Scientist: The target is a DUF4926 domain-containing protein, possibly just one domain of it: MQTKFKRGQKVKLLVNPDPEYIEYHEEVSDNPSEIKEIKKGSIGEINIILPNGQYHVEFHDKDGNAIAYVPMAEESLEAAE

The starting design is an antibody Fv: VH: EVQLVQSGPELKKPGASVKVSCKASGYTSTDGFINWVRQAPGQGLEWMGWIYILLGLPTYADDFKGRFVFSLDTSVSTAYLQISSLKAEDTAVYYCERELYGDNWGQGTLVTVSS VL: DIQVTQSPSSLSASVGDRVTITCITSTDVSNYFNWYQQKPGKVPKLLISGKLTLQPGVPSRFSGSGSGTDFTLTISSLQPEDVATYYCLQLQDSPDTFGQGTKVEIK

Co-folded model of the target and the binder:
């Protein structure tokens, strides 16, 4: 089935995500002040297309390490790059 | 430091059902995906599908749509694979594997279906 | 569904030999391609993930190369402990697809 975004594509959040559904990588908490806020305008990467039509979006720190994931509806995302 | 511990081996007759458990420890168990992988005796690895833990959303490979059901009980950090109407060709080792938090495989559960 | 063709199905080589195992996919899988090792009687172990990233604790004699549709696992100098069946996996699109496996033996 064809979808608007594909795995690995960069996307920008058009809305703030629901904080309850943000999955933080456990190792990120060692230094909480370094955790980047995930909000409207944040750039993420499509990790997985979920069976309900949402996207599992991955966010990275400045060094390229995955720090968080959040399910987002397609209409809440736009292509970036 | 995640460990996945699967339930023990099962000997079943054709037509029966089986429920394999995969209990996680060393993490909250609310995030990521649990993959299920089958390996028939002497054969290769076969991806059966996964379940997205946060939302309880299963995805099945085509050959596993129907008699195979993935489920979760997050209160005990356990994923389940249920196989109904067992057939001889369901004889295999069934692995669970957790995605997104390292390379973590359960030890495998042998299901033997024999008359 | 993305098809994955792995070759050879088996091989026999001497200690110290360079060994290559190839997987070809039906469509571009870019950075979503893994290699696994399964020693006899053991669970599979991830060797190389995503962007050809060697996993922690995996000997440096293992390397991955390739892109798009053509991927190769190389063992630069085969050791006795490398006797195993090796599998590639594409995880670009669901359903994920394993290669058929390559059984590596010491002759």
């Amino acid at each position: 089935m064809q979808t608007k975004f594909k795995r690995g594509q960069k996307v920008k959040l058009l809305v703030n995500p629901d904080p309850e559904y943000i999955e933080y990588h456990e190792e990120v908490s060692d230094n909480p002040s370094e955790i980047k806020e995930i909000k409207k305008g944040s750039i993420g990467e499509i990790n997985i297309i979920l069976p309900n039509g949402q996207y599992h979006v991955e966010f990275h720190d400045k060094d390229g390490n995955a720090i968080a994931y959040v399910p987002m509806a397609e209409e809440s995302l736009e292509a970036a790059e | 430091e995640v460990q996945l511990v699967q339930s023990g081996p099962e000997l079943k007759k054709p037509g029966a059902s089986v429920k394999v458990s995969c209990k996680a420890s060393g993490y909250t168990s609310t995030d990521g995906f649990i993959n299920w992988v089958r390996q028939a005796p002497g054969q290769g690895l076969e991806w059966m599908g996964w379940i997205y833990i946060l939302l309880g959303l299963p995805t099945y490979a085509d050959d596993f749509k129907g008699r195979f059901v993935f489920s979760l009980d997050t209160s005990v950090s356990t994923a389940y694979l249920q196989i109904s109407s067992l057939k001889a060709e369901d004889t295999a080792v069934y692995y669970c594997e957790r995605e997104l938090y390292g390379d973590n495989w359960g030890q495998g559960t042998l299901v033997t279906v024999s008359s | 569904d993305i098809q994955v063709t792995q070759s050879p199905s088996s091989l026999s080589a001497s200690v110290g030999d360079r060994v290559t195992i190839t997987c070809i996919t039906s469509t571009d899988v870019s950075n979503y391609f893994n290699w696994y090792q399964q020693k006899p009687g053991k669970v599979p172990k991830l060797l190389i993930s995503g962007k050809l990233t060697l996993q922690p604790g995996v000997p440096s004699r293992f390397s991955g190369s390739g892109s798009g549709t053509d991927f190769t696992l190389t063992i630069s100098s085969l050791q006795p402990e490398d006797v195993a069946t090796y599998y590639c996996l594409q995880l670009q699109d669901s359903p994920d697809t394993f290669g058929q496996g390559t059984k590596v033996e010491i002759k």

How does it sit?

Colleague: Every structure and binding effect here is inferred by computation, not observed. Numbering is sequential along each chain; binder residues carry VH or VL, and the rest are the target's.

VH F33, W50 and Y52 cover a strand surface formed by I48, L50 and H56, with VH Y52 also hydrogen-bonding to E23, near VH D31. In CDR-H2, VH L54 and L55 lie against Y21 and P71, and VH L57 against P51 and N52. In CDR-H3, VH E99 forms a salt bridge with R7, VH L100 meets Y69, and VH Y101 meets H25. VL Y32 contacts R7, G8 and E45, while the VL L91 backbone hydrogen-bonds to R7.

Scientist: This design is our incumbent, the best so far. Is the VH L54N variant a poorer binder?

Colleague: Yes, it is predicted to be poorer. The leucine nestles against Y21, E23 and P71, whereas the asparagine variant has no reliable pose. A polar amide is probably a poor partner for those tyrosine and proline rings.

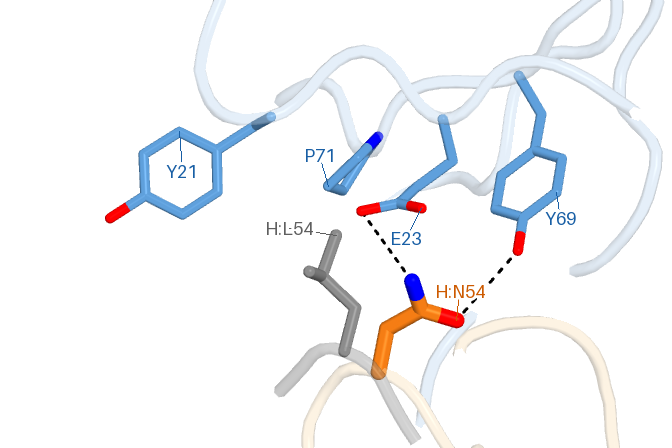
VH L54N near target Y21, E23, Y69 and P71, with the old side chain gray, the new one orange and target residues blue. These views use one predicted model apiece and draw its polar contacts as dashes; some don't hold up in repeat predictions, and the text doesn't count them.

Scientist: Will the target be bound less tightly after VH Y52Q + VL Y32W?

Colleague: Yes, far less tightly, by prediction. VH Y52 lies against E23, L50 and H56, and VL Y32 hydrogen-bonds to E45 and the G8 backbone. Glutamine gives up a ring and tryptophan a hydroxyl, but the variant cannot be placed with confidence, and either swap could be responsible.

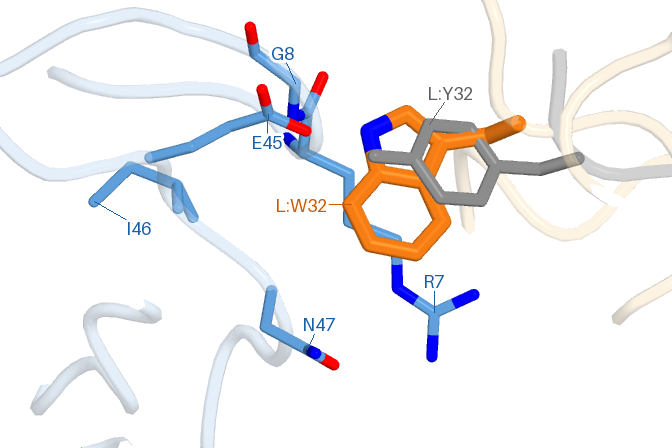
VL Y32W near target R7, G8, E45, I46 and N47.

Scientist: Where does VH D31N stand relative to the incumbent?

Colleague: Ahead in predicted binding, so it becomes the incumbent. The aspartate puts a negative charge beside E23, in a CDR-H1 loop facing the target. Neutral asparagine rests against E23 and hydrogen-bonds to the Y24 backbone. VH W50 also gains contact with P51, while VH E99 loses its salt bridge to R7. Relief of repulsion plausibly outweighs that loss.

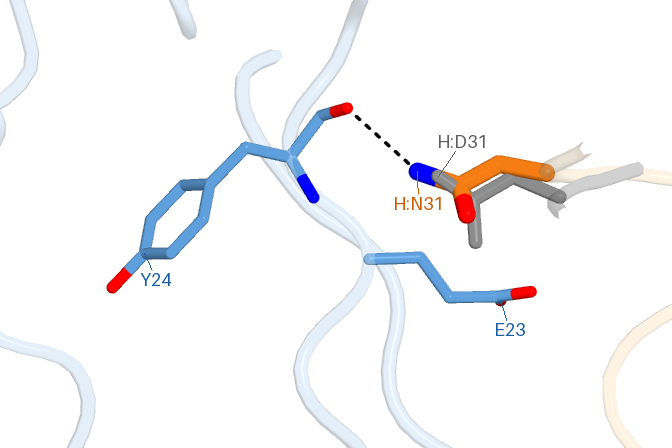
VH D31N near target E23 and Y24.

Scientist: What is your best estimate for VH L57I: does it strengthen, weaken or preserve binding?

Colleague: It weakens binding greatly, by this estimate. Both side chains touch P51 and N52, so the contacts don't explain it. Isoleucine branches closer to the backbone, which might suit this loop badly.

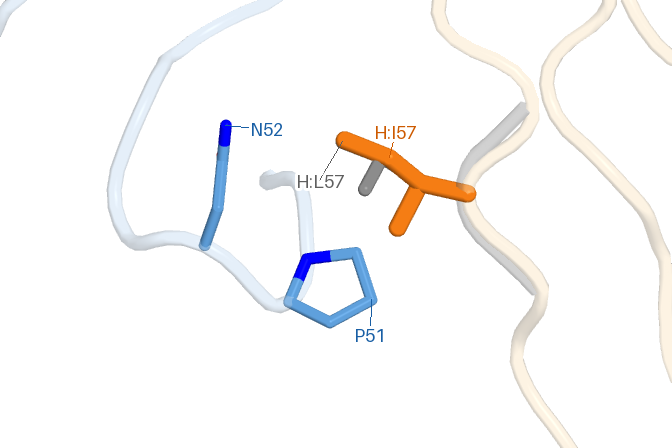
VH L57I near target P51 and N52.

Scientist: Would you expect VH T59P + VH R98L to help engage the target?

Colleague: No, the pair should hinder engagement severely. VH T59 only grazes P51, but VH R98, at the base of CDR-H3, forms a salt bridge with E26. Leucine cannot supply that charge, and proline may distort CDR-H2. With no trustworthy pose, I can't apportion the blame.

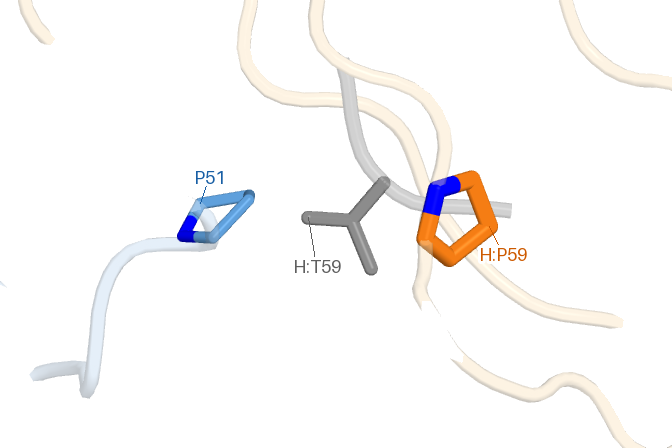
VH T59P near target P51.

Scientist: What is the impact of VH R98P alone on binding strength?

Colleague: Predicted strength decreases sharply, and the pose becomes uncertain. Proline removes the charge that pairs with E26 and also constrains the backbone, so the cost could come from either the salt bridge or the shape of CDR-H3.

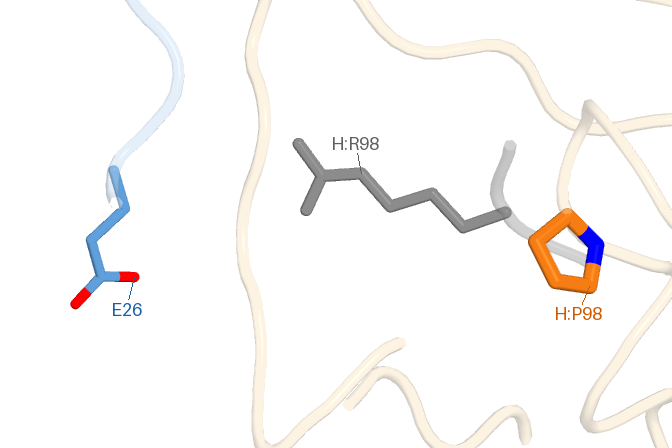
VH R98P near target E26.

Scientist: Is VH Y52K + VH R98K a poorer binder than the incumbent?

Colleague: Yes, far poorer in the prediction, with no dependable pose. Lysine could in principle pair with E23 from VH position 52 and with E26 from VH position 98. But it lacks both tyrosine's flat face for L50 and H56 and arginine's broad hydrogen-bonding head. Positive charge alone seems insufficient at one or both sites.

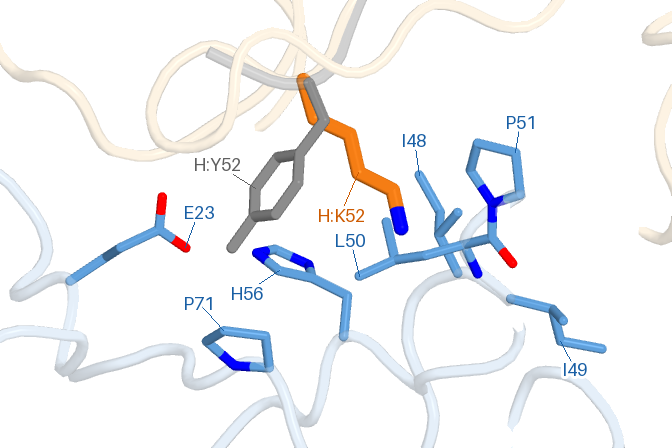
VH Y52K, laid onto the incumbent's pose, near target E23, I48, I49, L50, P51, H56 and P71.

Scientist: Will the target be held less tightly after VH Y101F + VL Q92N?

Colleague: No, more tightly according to the model, and both swaps are carried forward. In the design they modify, VH Y101 merely brushes R7; phenylalanine instead settles against H25 and Y69. Dropping the hydroxyl may let the ring sit among those aromatic neighbors. VL position 92, in CDR-L3, skims R7 with either amide. The visible change is in VH, but neither swap is tested alone.

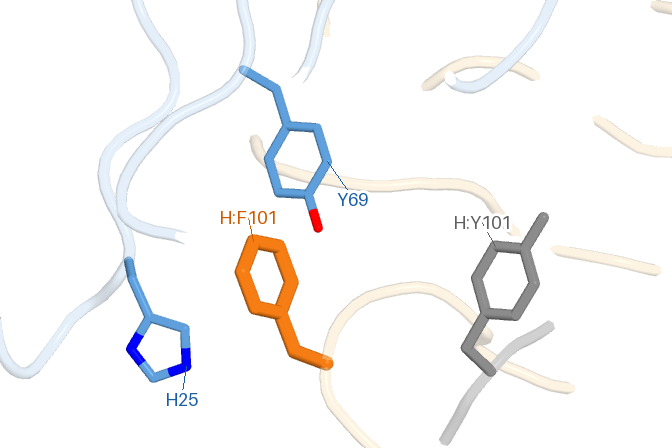
VH Y101F near target H25 and Y69, with the earlier binder laid onto the new pose.

Scientist: Where does VH L54Y stand against this incumbent?

Colleague: Far behind in predicted binding. Tyrosine keeps Y21 and reaches E20, hydrogen-bonding to its backbone, but abandons E23 and P71. VH Y27 also loses E26, and VH W50 loses P51. Together with the asparagine result, this suggests the site wants a nonpolar side chain of about leucine's size.

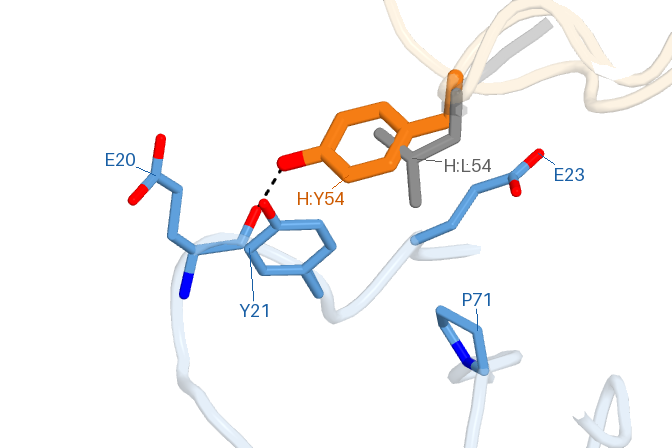
VH L54Y near target E20, Y21, E23 and P71.

Scientist: Does VH Y52D + VH T59D strengthen, weaken or preserve binding?

Colleague: It weakens it greatly, by this estimate, leaving no credible pose. An aspartate replaces the ring that spans E23, L50 and H56, and another replaces the threonine at the edge of P51. Added negative charge near E23 is a likely liability, though the swaps aren't separated.

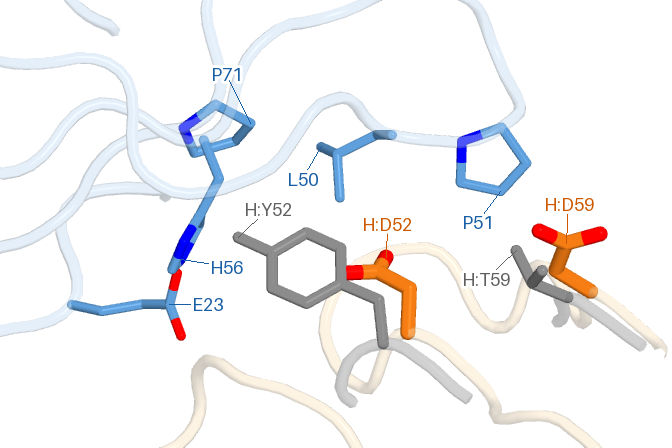
VH Y52D + VH T59D, laid onto the incumbent's pose, near target E23, L50, P51, H56 and P71.

Scientist: Should VH L57I + VL Y32F help engagement?

Colleague: No, I would expect it to hinder engagement badly. The isoleucine still touches P51 and N52, and the phenylalanine lies against R7 as the tyrosine does, although VH W50 loses P51. VH L57I was already costly alone, so this trial says little about the VL hydroxyl.

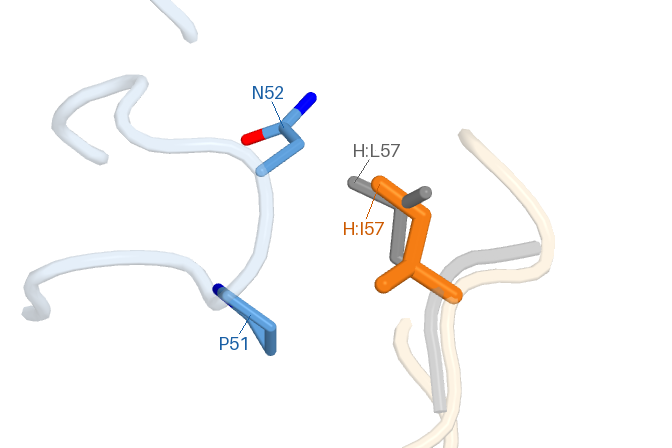
VH L57I near target P51 and N52.

Scientist: What does VH Y52Q + VH L57I do to binding strength?

Colleague: Computed strength falls steeply, and the binder finds no settled position. The pair alters the ring over L50 and H56 and the leucine beside P51 and N52. Glutamine can hydrogen-bond but offers little flat surface; still, the isoleucine could account for a large drop by itself.

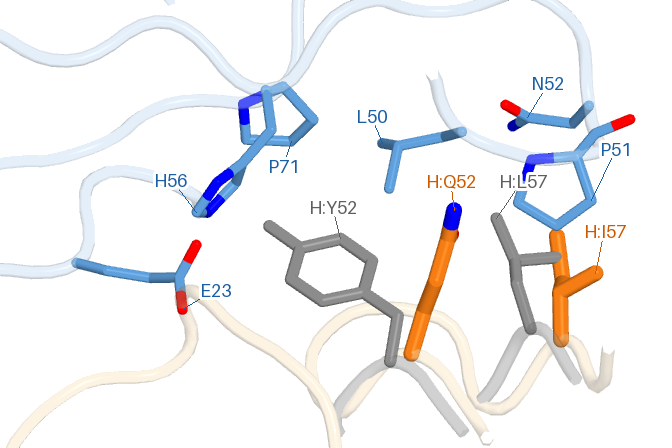
VH Y52Q + VH L57I, laid onto the incumbent's pose, near target E23, L50, P51, N52, H56 and P71.

Scientist: Is the VL N31R variant a poorer binder?

Colleague: No, it is predicted to be about equivalent, and the incumbent stays. Neither side chain at this CDR-L1 position makes lasting contact with the target. Elsewhere, E23 trades VH G32 and Y52 for hydrogen bonds with VH S29 and T30, with no obvious link to the swap.

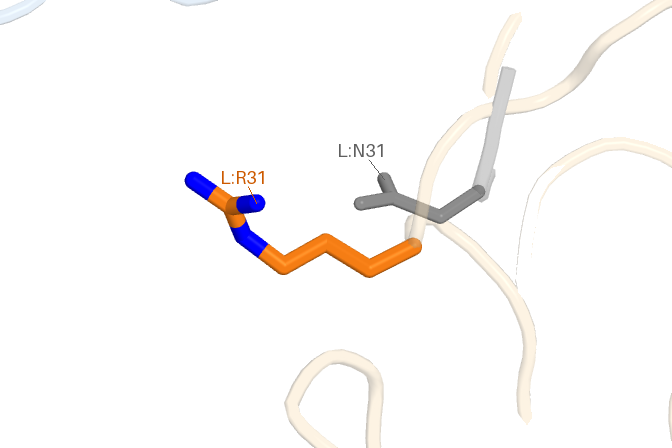
VL N31R, with no target residue close enough to be drawn.

Scientist: Will binding be less tight after VH F33L?

Colleague: Yes, less tight in the model. The CDR-H1 phenylalanine spans I48, L50 and H56, while leucine reaches only I48. Being hydrophobic is apparently not enough; this strand surface seems to need the ring's breadth.

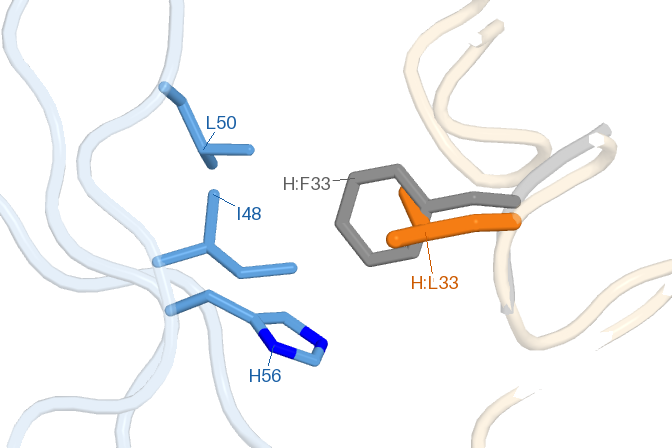
VH F33L near target I48, L50 and H56.

Scientist: How does VH N31G compare with the incumbent?

Colleague: Roughly level in predicted binding, so asparagine stays. Glycine hardly reaches E23 and gives up the hydrogen bond to the Y24 backbone, at no clear cost. That suggests the earlier gain here came mainly from removing aspartate's charge.

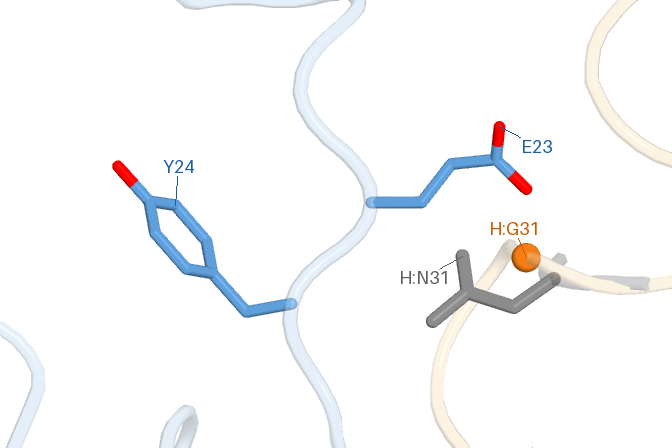
VH N31G near target E23 and Y24.

Scientist: What is your estimate for VH Y52D + VH P58S?

Colleague: Binding weakens greatly, by this estimate, and the pose is unresolved. VH P58 has only glancing contact with P51, though serine might loosen the loop. Aspartate again substitutes a negative charge for the ring beside E23. Every variant lacking VH Y52 fares very badly, but each carries another swap too.

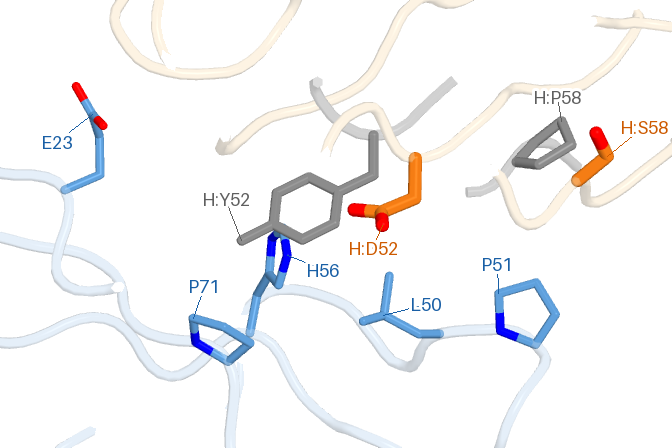
VH Y52D + VH P58S, laid onto the incumbent's pose, near target E23, L50, P51, H56 and P71.

Scientist: Would you expect VH P58V to help engage the target?

Colleague: Yes, it should help, and it becomes the incumbent. Valine, like proline, scarcely meets P51. However, neighboring VH L57 now reaches L50, while VH W50 loses I48. The benefit is probably indirect, through a small adjustment of CDR-H2.

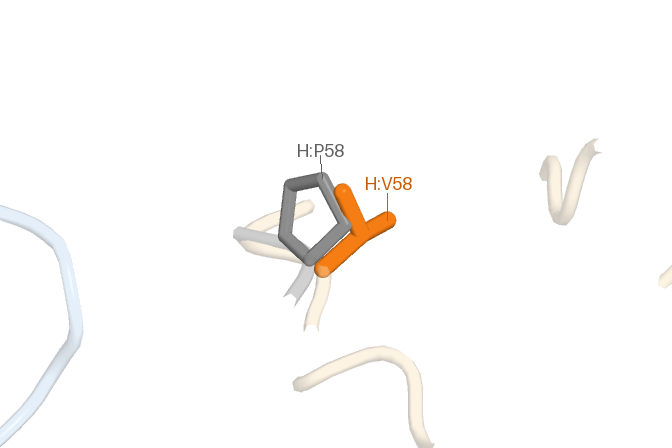
VH P58V, with no target residue close enough to be drawn.

Scientist: Which design is best overall?

Colleague: The one carrying VH D31N + VH P58V + VH Y101F + VL Q92N. It has a confidently modelled interface and is predicted to bind far better than the start. Its sequence is: VH: EVQLVQSGPELKKPGASVKVSCKASGYTSTNGFINWVRQAPGQGLEWMGWIYILLGLVTYADDFKGRFVFSLDTSVSTAYLQISSLKAEDTAVYYCERELFGDNWGQGTLVTVSS VL: DIQVTQSPSSLSASVGDRVTITCITSTDVSNYFNWYQQKPGKVPKLLISGKLTLQPGVPSRFSGSGSGTDFTLTISSLQPEDVATYYCLQLNDSPDTFGQGTKVEIK

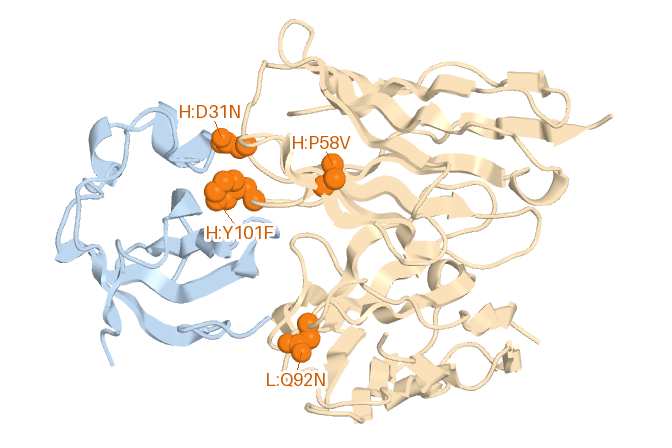
The whole final complex, with the target pale blue, the binder pale orange and side chains that differ from the start as orange spheres.

Scientist: What does this target want from a binder?

Colleague: The predictions favor broad aromatic cover of the strand surface: VH F33 over I48, L50 and H56, and probably VH Y52, which also hydrogen-bonds to E23. They favor leucines around it, with VH L54 against Y21 and P71 and VH L57 against L50, P51 and N52, supported by valine at VH position 58. Beside E23, VH position 31 does best uncharged.

In the final model, VH F101 sits among Y24, H25, I67 and Y69, with the untested VH L55 and L100 adding nonpolar contact. VL supplies a polar edge: VL Y32 and the backbones of VL L91 and N92 hold R7, and VL K51 pairs with E45. Arginine is the safest choice at VH position 98, although its salt bridge to E26 is not evident in that model.

The predictions argue against negative charge near E23, a smaller side chain at VH position 33, asparagine or tyrosine at VH position 54, isoleucine at VH position 57, and proline at VH position 98.